# Binder variants against an Actinomycetota TfoX N-terminal domain-containing protein

The target is a TfoX N-terminal domain-containing protein from Actinomycetota.

Target sequence: MAYDLDLAERVRELVGGADERRMFGGLAFLVNGHMAVCVSGQGGLMVRVPAEETGALIGREHVEPMVMSGREVRGWIRVSTAGVSDTRRLRSWVDRGIAYARSLHPK

Starting binder sequence: SRRRRIRREFRRIVERAVEDFDELEPDEEEALAHRQYRNFLREVYRMVQEDEDAVDAAEDYLEQLSENIDDPPAARIFRRASRRAARLL

Backbone model:
Amino acid sequence: MAYDLDLAERVRELVGGADERRMFGGLAFLVNGHMAVCVSGQGGLMVRVPAEETGALIGREHVEPMVMSGREVRGWIRVSTAGVSDTRRLRSWVDRGIAYARSLHPK
Amino acid sequence: SRRRRIRREFRRIVERAVEDFDELEPDEEEALAHRQYRNFLREVYRMVQEDEDAVDAAEDYLEQLSENIDDPPAARIFRRASRRAARLL
């Protein structure tokens, strides 16, 4: 196991009953069949956001883009461990991912 | 069983996607990216082989890549794979 089990438990309490799937050494939480947030195997929290909002969010402290093969993938951001260190910050990010996943057509 | 069917069918979906990347004629930079896309597909394959219930997460991730990656040939391959995976849900 390569993901932060304590962070995963904190997220689980905040999401309140989402489906969970292990992915790439991390743990993904699904809402309406969409991944809302993922506790990353590389540390921190991946959060699903509208693609058009990605650029603005990446400018924030503790927030980085999701990158595959040197290419940014819009619609996801990575929030560092420091960025989710307290419950208020964690809840804010988790709520954002959940809200976006709920806004999508259910799968 | 349903679990064996999902594992078998998802394996075929991933194998086809890898073949699709092999059929592209990338330059050197594109070839490096395609190598990593194939590695990603292998990781998704392993995820579903270890837990057939993860096919829903695998499908969603492929769909998101298809919509959001700035690489149109790769996006088309991921979209095709996601549509095929959706049939297993």

All structures and binding outcomes here are computed predictions, and none has been tested by experiment.

1. Replacement E43L, in helix 2 of the starting binder. Predicted outcome: loss of affinity. E43 rests against target F24, whereas the leucine design cannot be placed on the target with confidence. Leucine might seem a natural partner for an aromatic ring, and the contacts do not explain why it fares worse. The starting binder remains the parent, meaning the best design so far and the basis for the next.

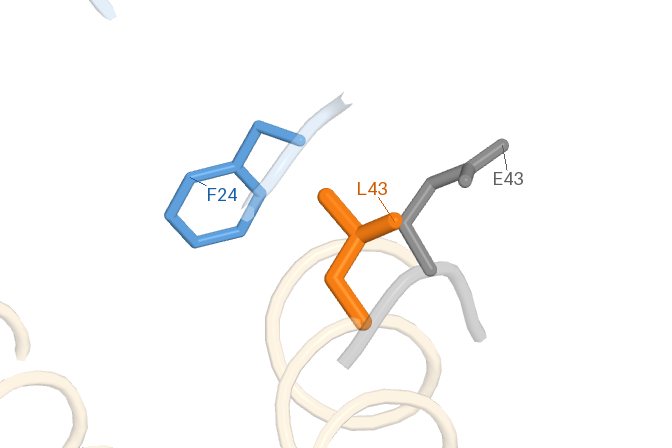
E43L beside target F24, with the old side chain in gray, the new one in orange and the target residue in blue. Throughout, dashed lines are the polar contacts of just the one model drawn; the text follows the consensus of the predictions, so the two can differ.

2. Engagement of the target by the M47D variant intensifies greatly in the model. In helix 2, methionine only packs against target M23. Aspartate keeps that contact and adds a hydrogen bond to the backbone of target F24, while binder D53 and D56 gain packing against target R21. A short carboxylate suits an exposed backbone amide and probably helps fix the helix against this target loop. M47D is carried forward.

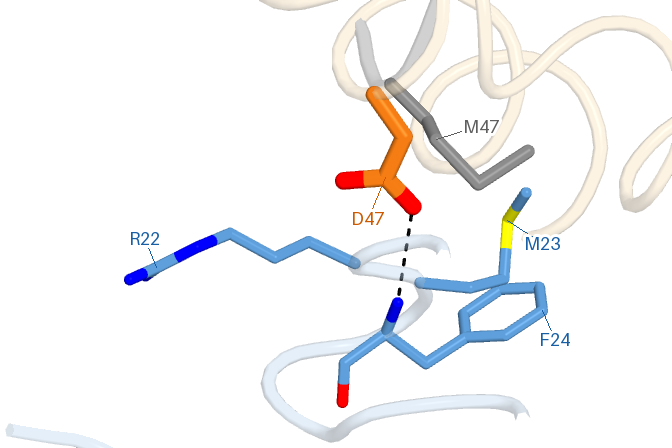
M47D with target R22, M23 and F24.

3. The next design carries E59Y, in helix 3; binding to the target drops sharply, per the model. E59 both packs against target K107 and forms a salt bridge with it. Tyrosine preserves the packing but cannot pair with the charge, which is the likely cost. Binder E43 and D56 also lose their packing against target F24 and L30, respectively. The parent keeps E59.

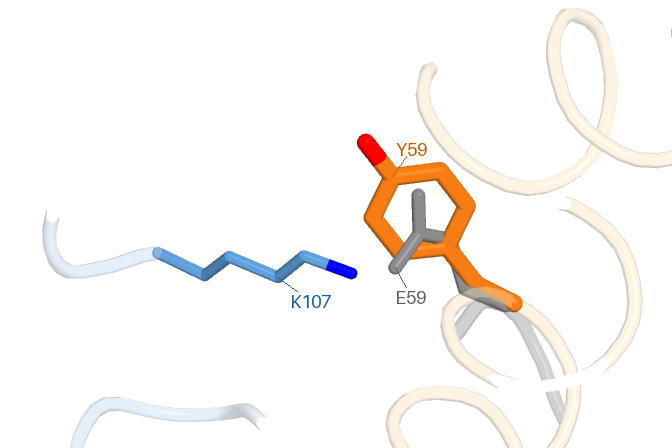
E59Y with target K107.

4. Following D60Q, in helix 3, the binder is expected to bind far less tightly. D60 hydrogen-bonds to target H34 and the backbone of M35, packs against H34, and forms salt bridges with target R48 and K107. The glutamine design has no reliable bound structure. A longer, neutral side chain presumably cannot sustain a network that depends on both charge and geometry, and D60 stays.

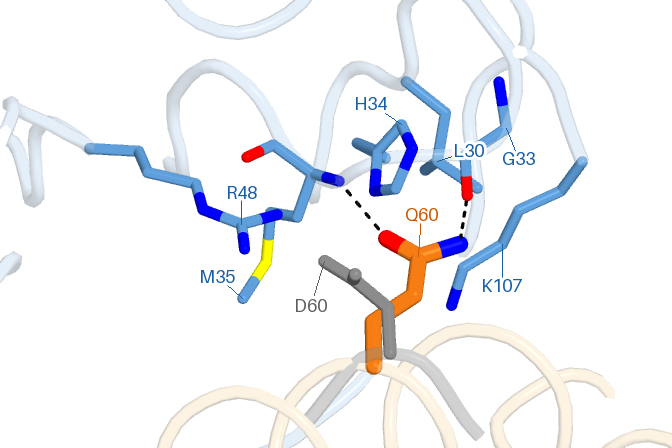
D60Q among target L30, G33, H34, M35, R48 and K107.

5. Relative to the parent, D70E makes the predicted interaction neither stronger nor weaker. This residue, in the loop after binder helix 3, only grazes target R71. Glutamate also reaches target E72 and R74, but just as lightly, which suggests a peripheral position where either acid will serve. The replacement is not kept.

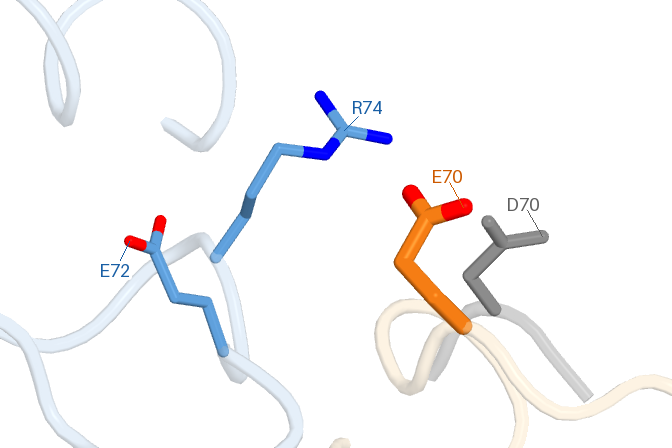
D70E with target E72 and R74.

6. Replacement D60Y. Predicted outcome: a large loss of affinity. In place of the aspartate's network with target H34, M35, R48 and K107, the model finds no dependable binding arrangement. Tyrosine and glutamine are both larger than aspartate and both uncharged, so the two designs point to a need for a short acid without separating size from charge. The parent is unchanged.

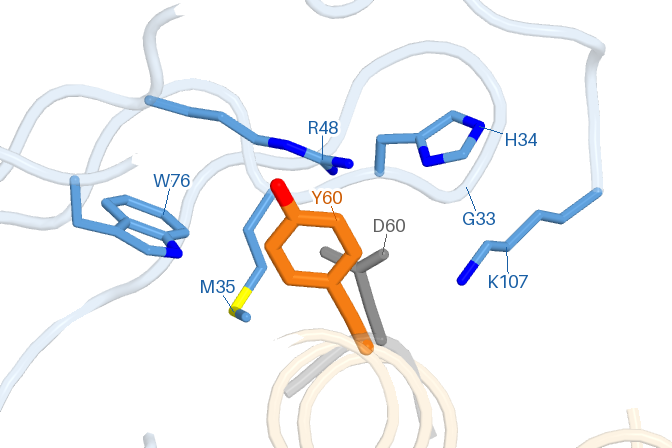
D60Y, laid onto the parent's pose, with target G33, H34, M35, R48, W76 and K107.

7. Modeled engagement of the target by the E63Q variant persists essentially unchanged. E63, in helix 3, forms a salt bridge with target K107, while glutamine makes no lasting contact with the target. The bridge appears dispensable, perhaps because binder E59 and D60 already pair with the same lysine. The parent retains E63.

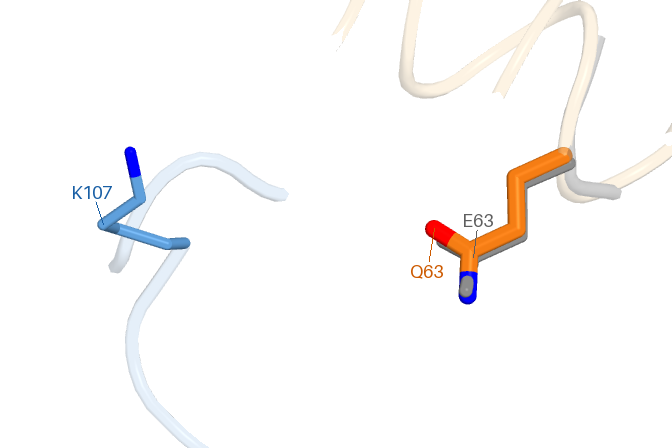
E63Q with target K107.

8. With D47E, binding to the target drops steeply, per the model. Glutamate retains the packing against target M23 and the hydrogen bond to the F24 backbone, and even adds packing against F24, so its own contacts do not explain the loss. Elsewhere, binder E43 loses its packing on target F24, as does binder D53 on target R21. The extra methylene may force the binder to shift to make the same bond. D47 stays.

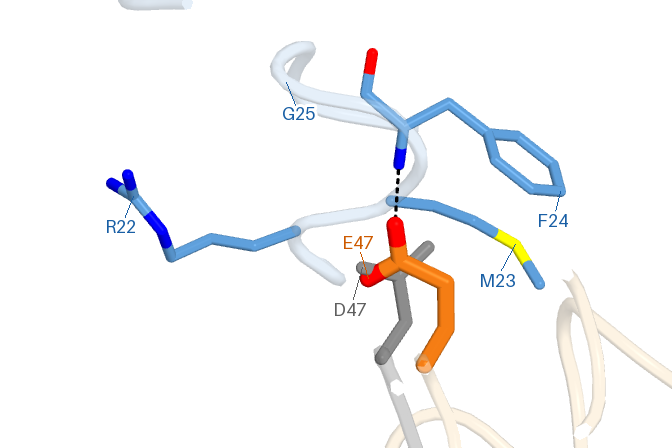
D47E with target R22, M23, F24 and G25.

9. Following F40Y, in helix 2, the binder is predicted to bind less tightly. Either ring lies against target F24 and M68, but with tyrosine, binder D56 and E59 lose packing at other parts of the interface. The added hydroxyl gains no hydrogen bond to the target and may be poorly accommodated beside these nonpolar side chains. The replacement is set aside.

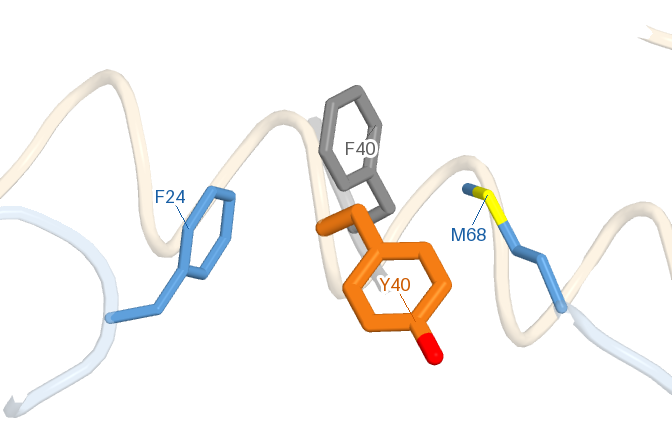
F40Y with target F24 and M68.

10. Relative to the parent, A57S makes the computed interaction much weaker. On helix 3, A57 nestles among target R21, M23, L30 and M35. Serine loses the M23 contact and keeps the others. Since the size change is small, the probable cost is placing a hydroxyl in a largely hydrophobic pocket with no hydrogen bond to the target in return. A57 is retained.

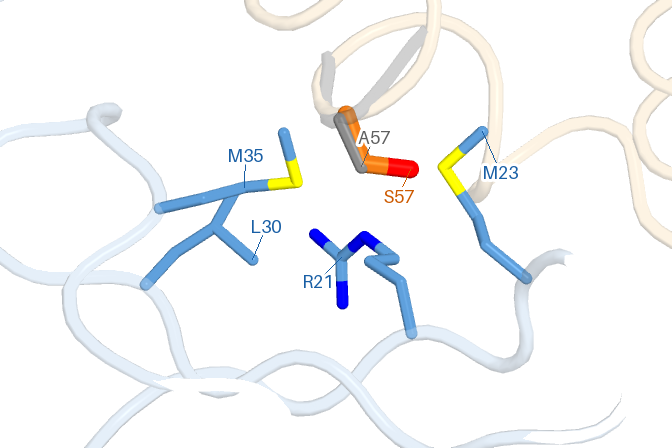
A57S among target R21, M23, L30 and M35.

11. Replacement Y61F, in helix 3. Predicted outcome: gain of affinity. Tyrosine packs against target M23, F24, M35 and M66; phenylalanine keeps F24, M35 and M66 and exchanges M23 for target W76. The tyrosine hydroxyl makes no hydrogen bond to the target, so removing it plausibly lets the ring settle into this hydrophobic patch at a lower cost in lost hydration. Y61F joins M47D in the parent.

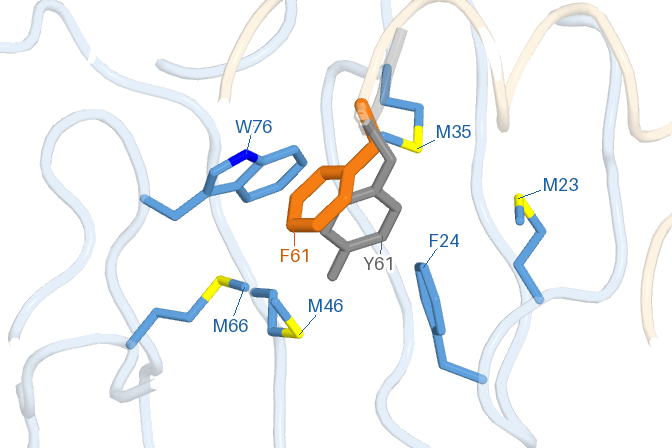
Y61F with target M23, F24, M35, M46, M66 and W76.

12. Predicted engagement of the target by the A54S variant wanes markedly. A54, early in helix 3, only brushes target R21, R22 and M23. Serine gains a hydrogen bond to the backbone of target R22, but binder E43 and V44 both lose their packing against target F24. The new bond may come at the price of unseating helix 2, and the parent keeps alanine.

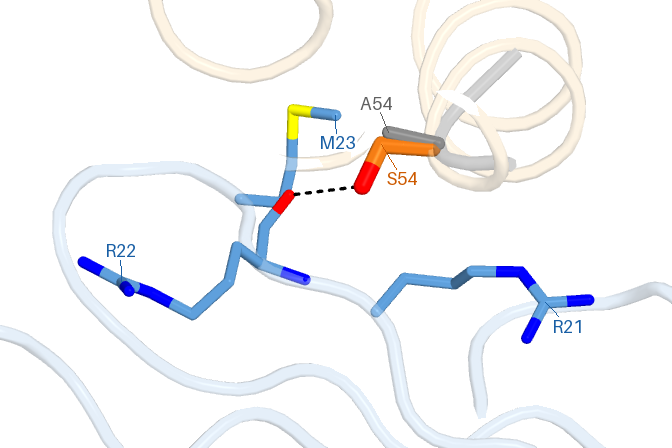
A54S with target R21, R22 and M23.

13. This design carries A58D, in helix 3; binding to the target falls a long way, per the model. Alanine makes only glancing contact with target M23, and the aspartate design yields no trustworthy complex to inspect. A larger, charged group beside that methionine is a plausible cause. Light contact evidently need not mean that a position is free to vary. A58 stays.

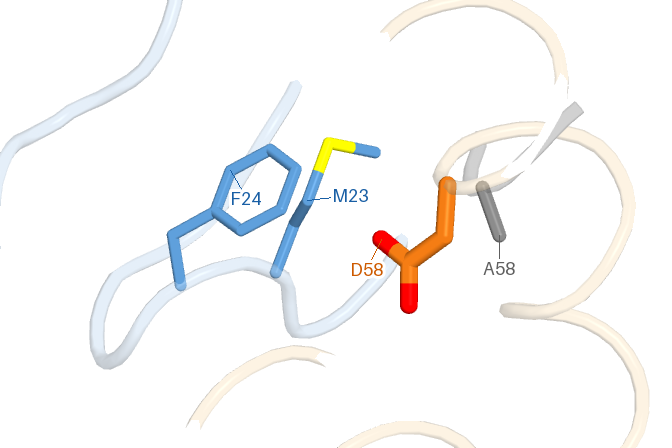
A58D with target M23 and F24.

14. Following F40I, the binder is expected to bind more tightly. Isoleucine keeps the contact with target M68 and gives up the one with F24. Nearby, binder Q36 gains hydrogen bonds to target R71 and the G70 backbone, while binder A33 loses its bond to target S69 and binder Y37 leaves target M68. Taken with F40Y, this suggests that a smaller nonpolar side chain lets helix 2 sit more favorably along the target loop. F40I is carried forward with M47D and Y61F.

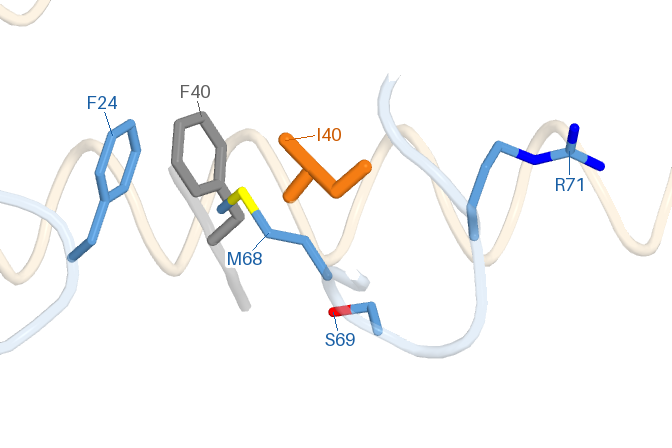
F40I with target F24, M68, S69 and R71.

15. Relative to the parent, E63N leaves the modeled interaction about as strong as before. Like glutamine, asparagine gives up the salt bridge to target K107 and finds no stable contact of its own. Binder D60 picks up a salt bridge to that lysine in this design, which may compensate. The parent is unchanged.

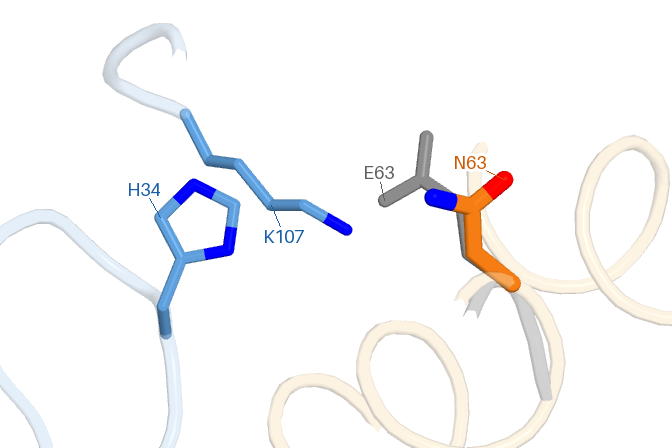
E63N with target H34 and K107.

16. Replacement A57P. Predicted outcome: no appreciable change in affinity. Proline keeps alanine's contacts with target R21, M23 and M35, though not L30. It often disrupts helices, but may be tolerated here because it is compact, nonpolar and near the start of helix 3. The parent continues with alanine.

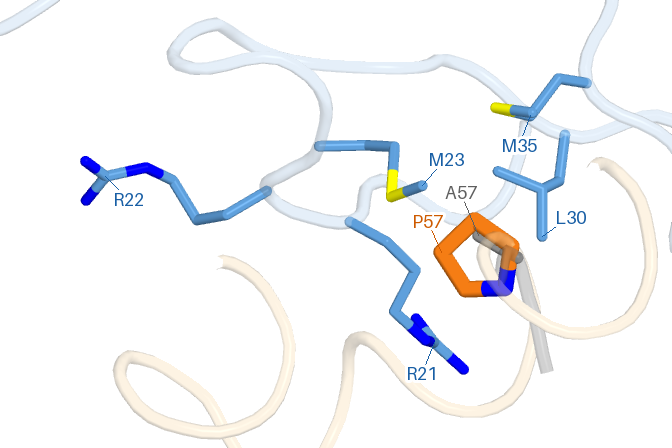
A57P among target R21, R22, M23, L30 and M35.

17. Engagement of the target by the A57R variant wanes severely in the prediction. Alanine fits among target R21, M23, L30 and M35, whereas the arginine design has no convincing placement. Arginine is probably too long for the pocket and would bring a positive charge close to target R21. Together with serine and proline, it suggests a site for small nonpolar residues, and A57 stays.

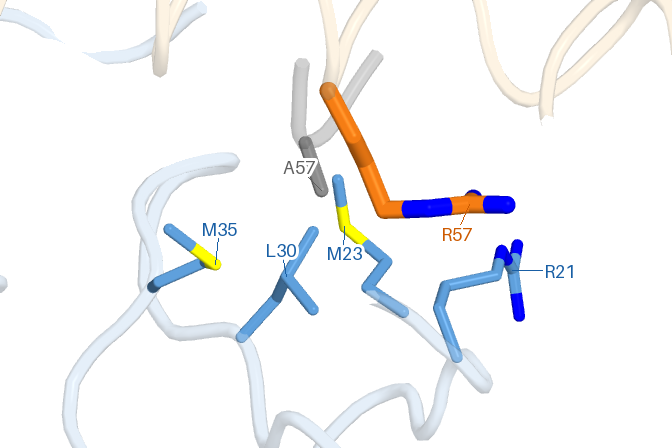
A57R with target R21, M23, L30 and M35.

18. With Q64E, in helix 3, binding to the target drops heavily, per the model. Q64 packs against target R48 and W76 and hydrogen-bonds to W76 and the backbone of target G75. Glutamate gains a salt bridge to R48 and still touches W76, but loses those hydrogen bonds; binder Q36 also releases target G70 and R71. The amide, which can donate as well as accept hydrogen bonds, seems worth more here than a complementary charge. Q64 is retained.

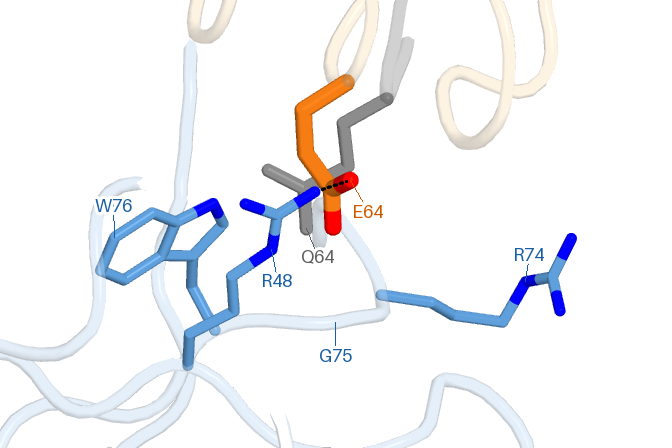
Q64E with target R48, R74, G75 and W76.

19. Following E50I, at the end of helix 2, the binder is predicted to bind far less tightly. E50 only skims target R22, and isoleucine makes no persistent contact. Contacts shift farther along the helix, where binder Q36, Y37 and E43 lose interactions with target G70, R71 and S69, respectively, and others form. The local contacts do not account for so large a loss. The replacement is not kept.

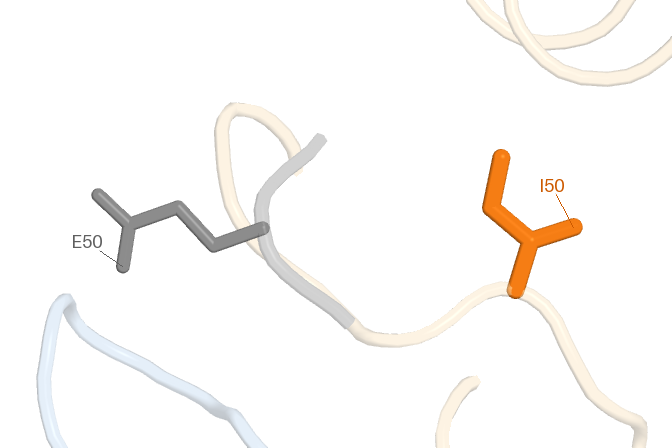
E50I, with the parent laid onto the new pose and no target residue close enough to be drawn.

The best design overall is design 14, which combines F40I, M47D and Y61F. It is predicted to bind far better than the starting binder, and its interface is modeled with confidence.

Final binder sequence: SRRRRIRREFRRIVERAVEDFDELEPDEEEALAHRQYRNILREVYRDVQEDEDAVDAAEDFLEQLSENIDDPPAARIFRRASRRAARLL

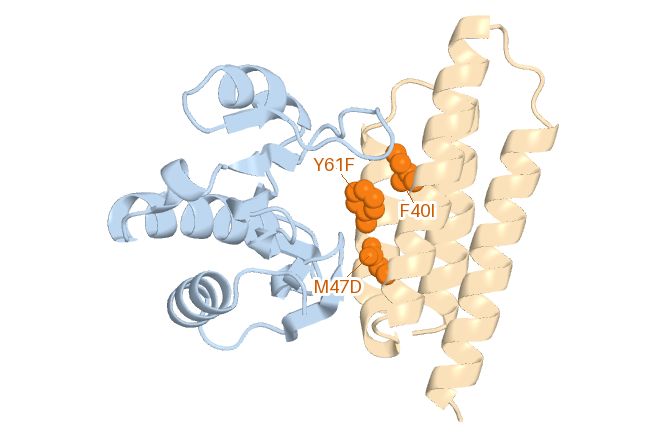
The final complex, with the target in pale blue, the binder in pale orange and the side chains that differ from the start as orange spheres.

The predictions favor a binder that meets the target's methionine-rich surface with nonpolar side chains of closely matched size. Phenylalanine suits binder position 61, which in the final complex lies against target F24, M35, M68 and V73. Isoleucine suits position 40, against target M68. Position 57 calls for a compact residue, alanine or proline, at the pocket formed by target R21, M23, L30 and M35. At each of these positions, the hydroxyl-bearing residue fares worse than its nonpolar counterpart.

Around this core, the models favor precisely placed polar groups that reach the target's backbone. Binder D47 bonds to the backbone of target F24 and is much preferred to methionine or glutamate. Binder D60 ties together target H34, M35 and R48, and binder Q64 presents a neutral amide to target G75 and W76. Near target K107, glutamate is strongly preferred to tyrosine at binder position 59, while position 63 accepts neutral amides. Binder loop position 70 takes either acid.

The predictions argue against lengthening binder D47, putting larger neutral residues at 60, charging position 64, or adding polarity or substantial bulk at alanines 54, 57 and 58. They also disfavor the hydrophobic replacements tried at binder E43 and E50, for reasons the contacts leave open. An added hydrogen bond or salt bridge is not enough to raise predicted affinity: A54S and Q64E each gain one, give up other contacts, and fare much worse.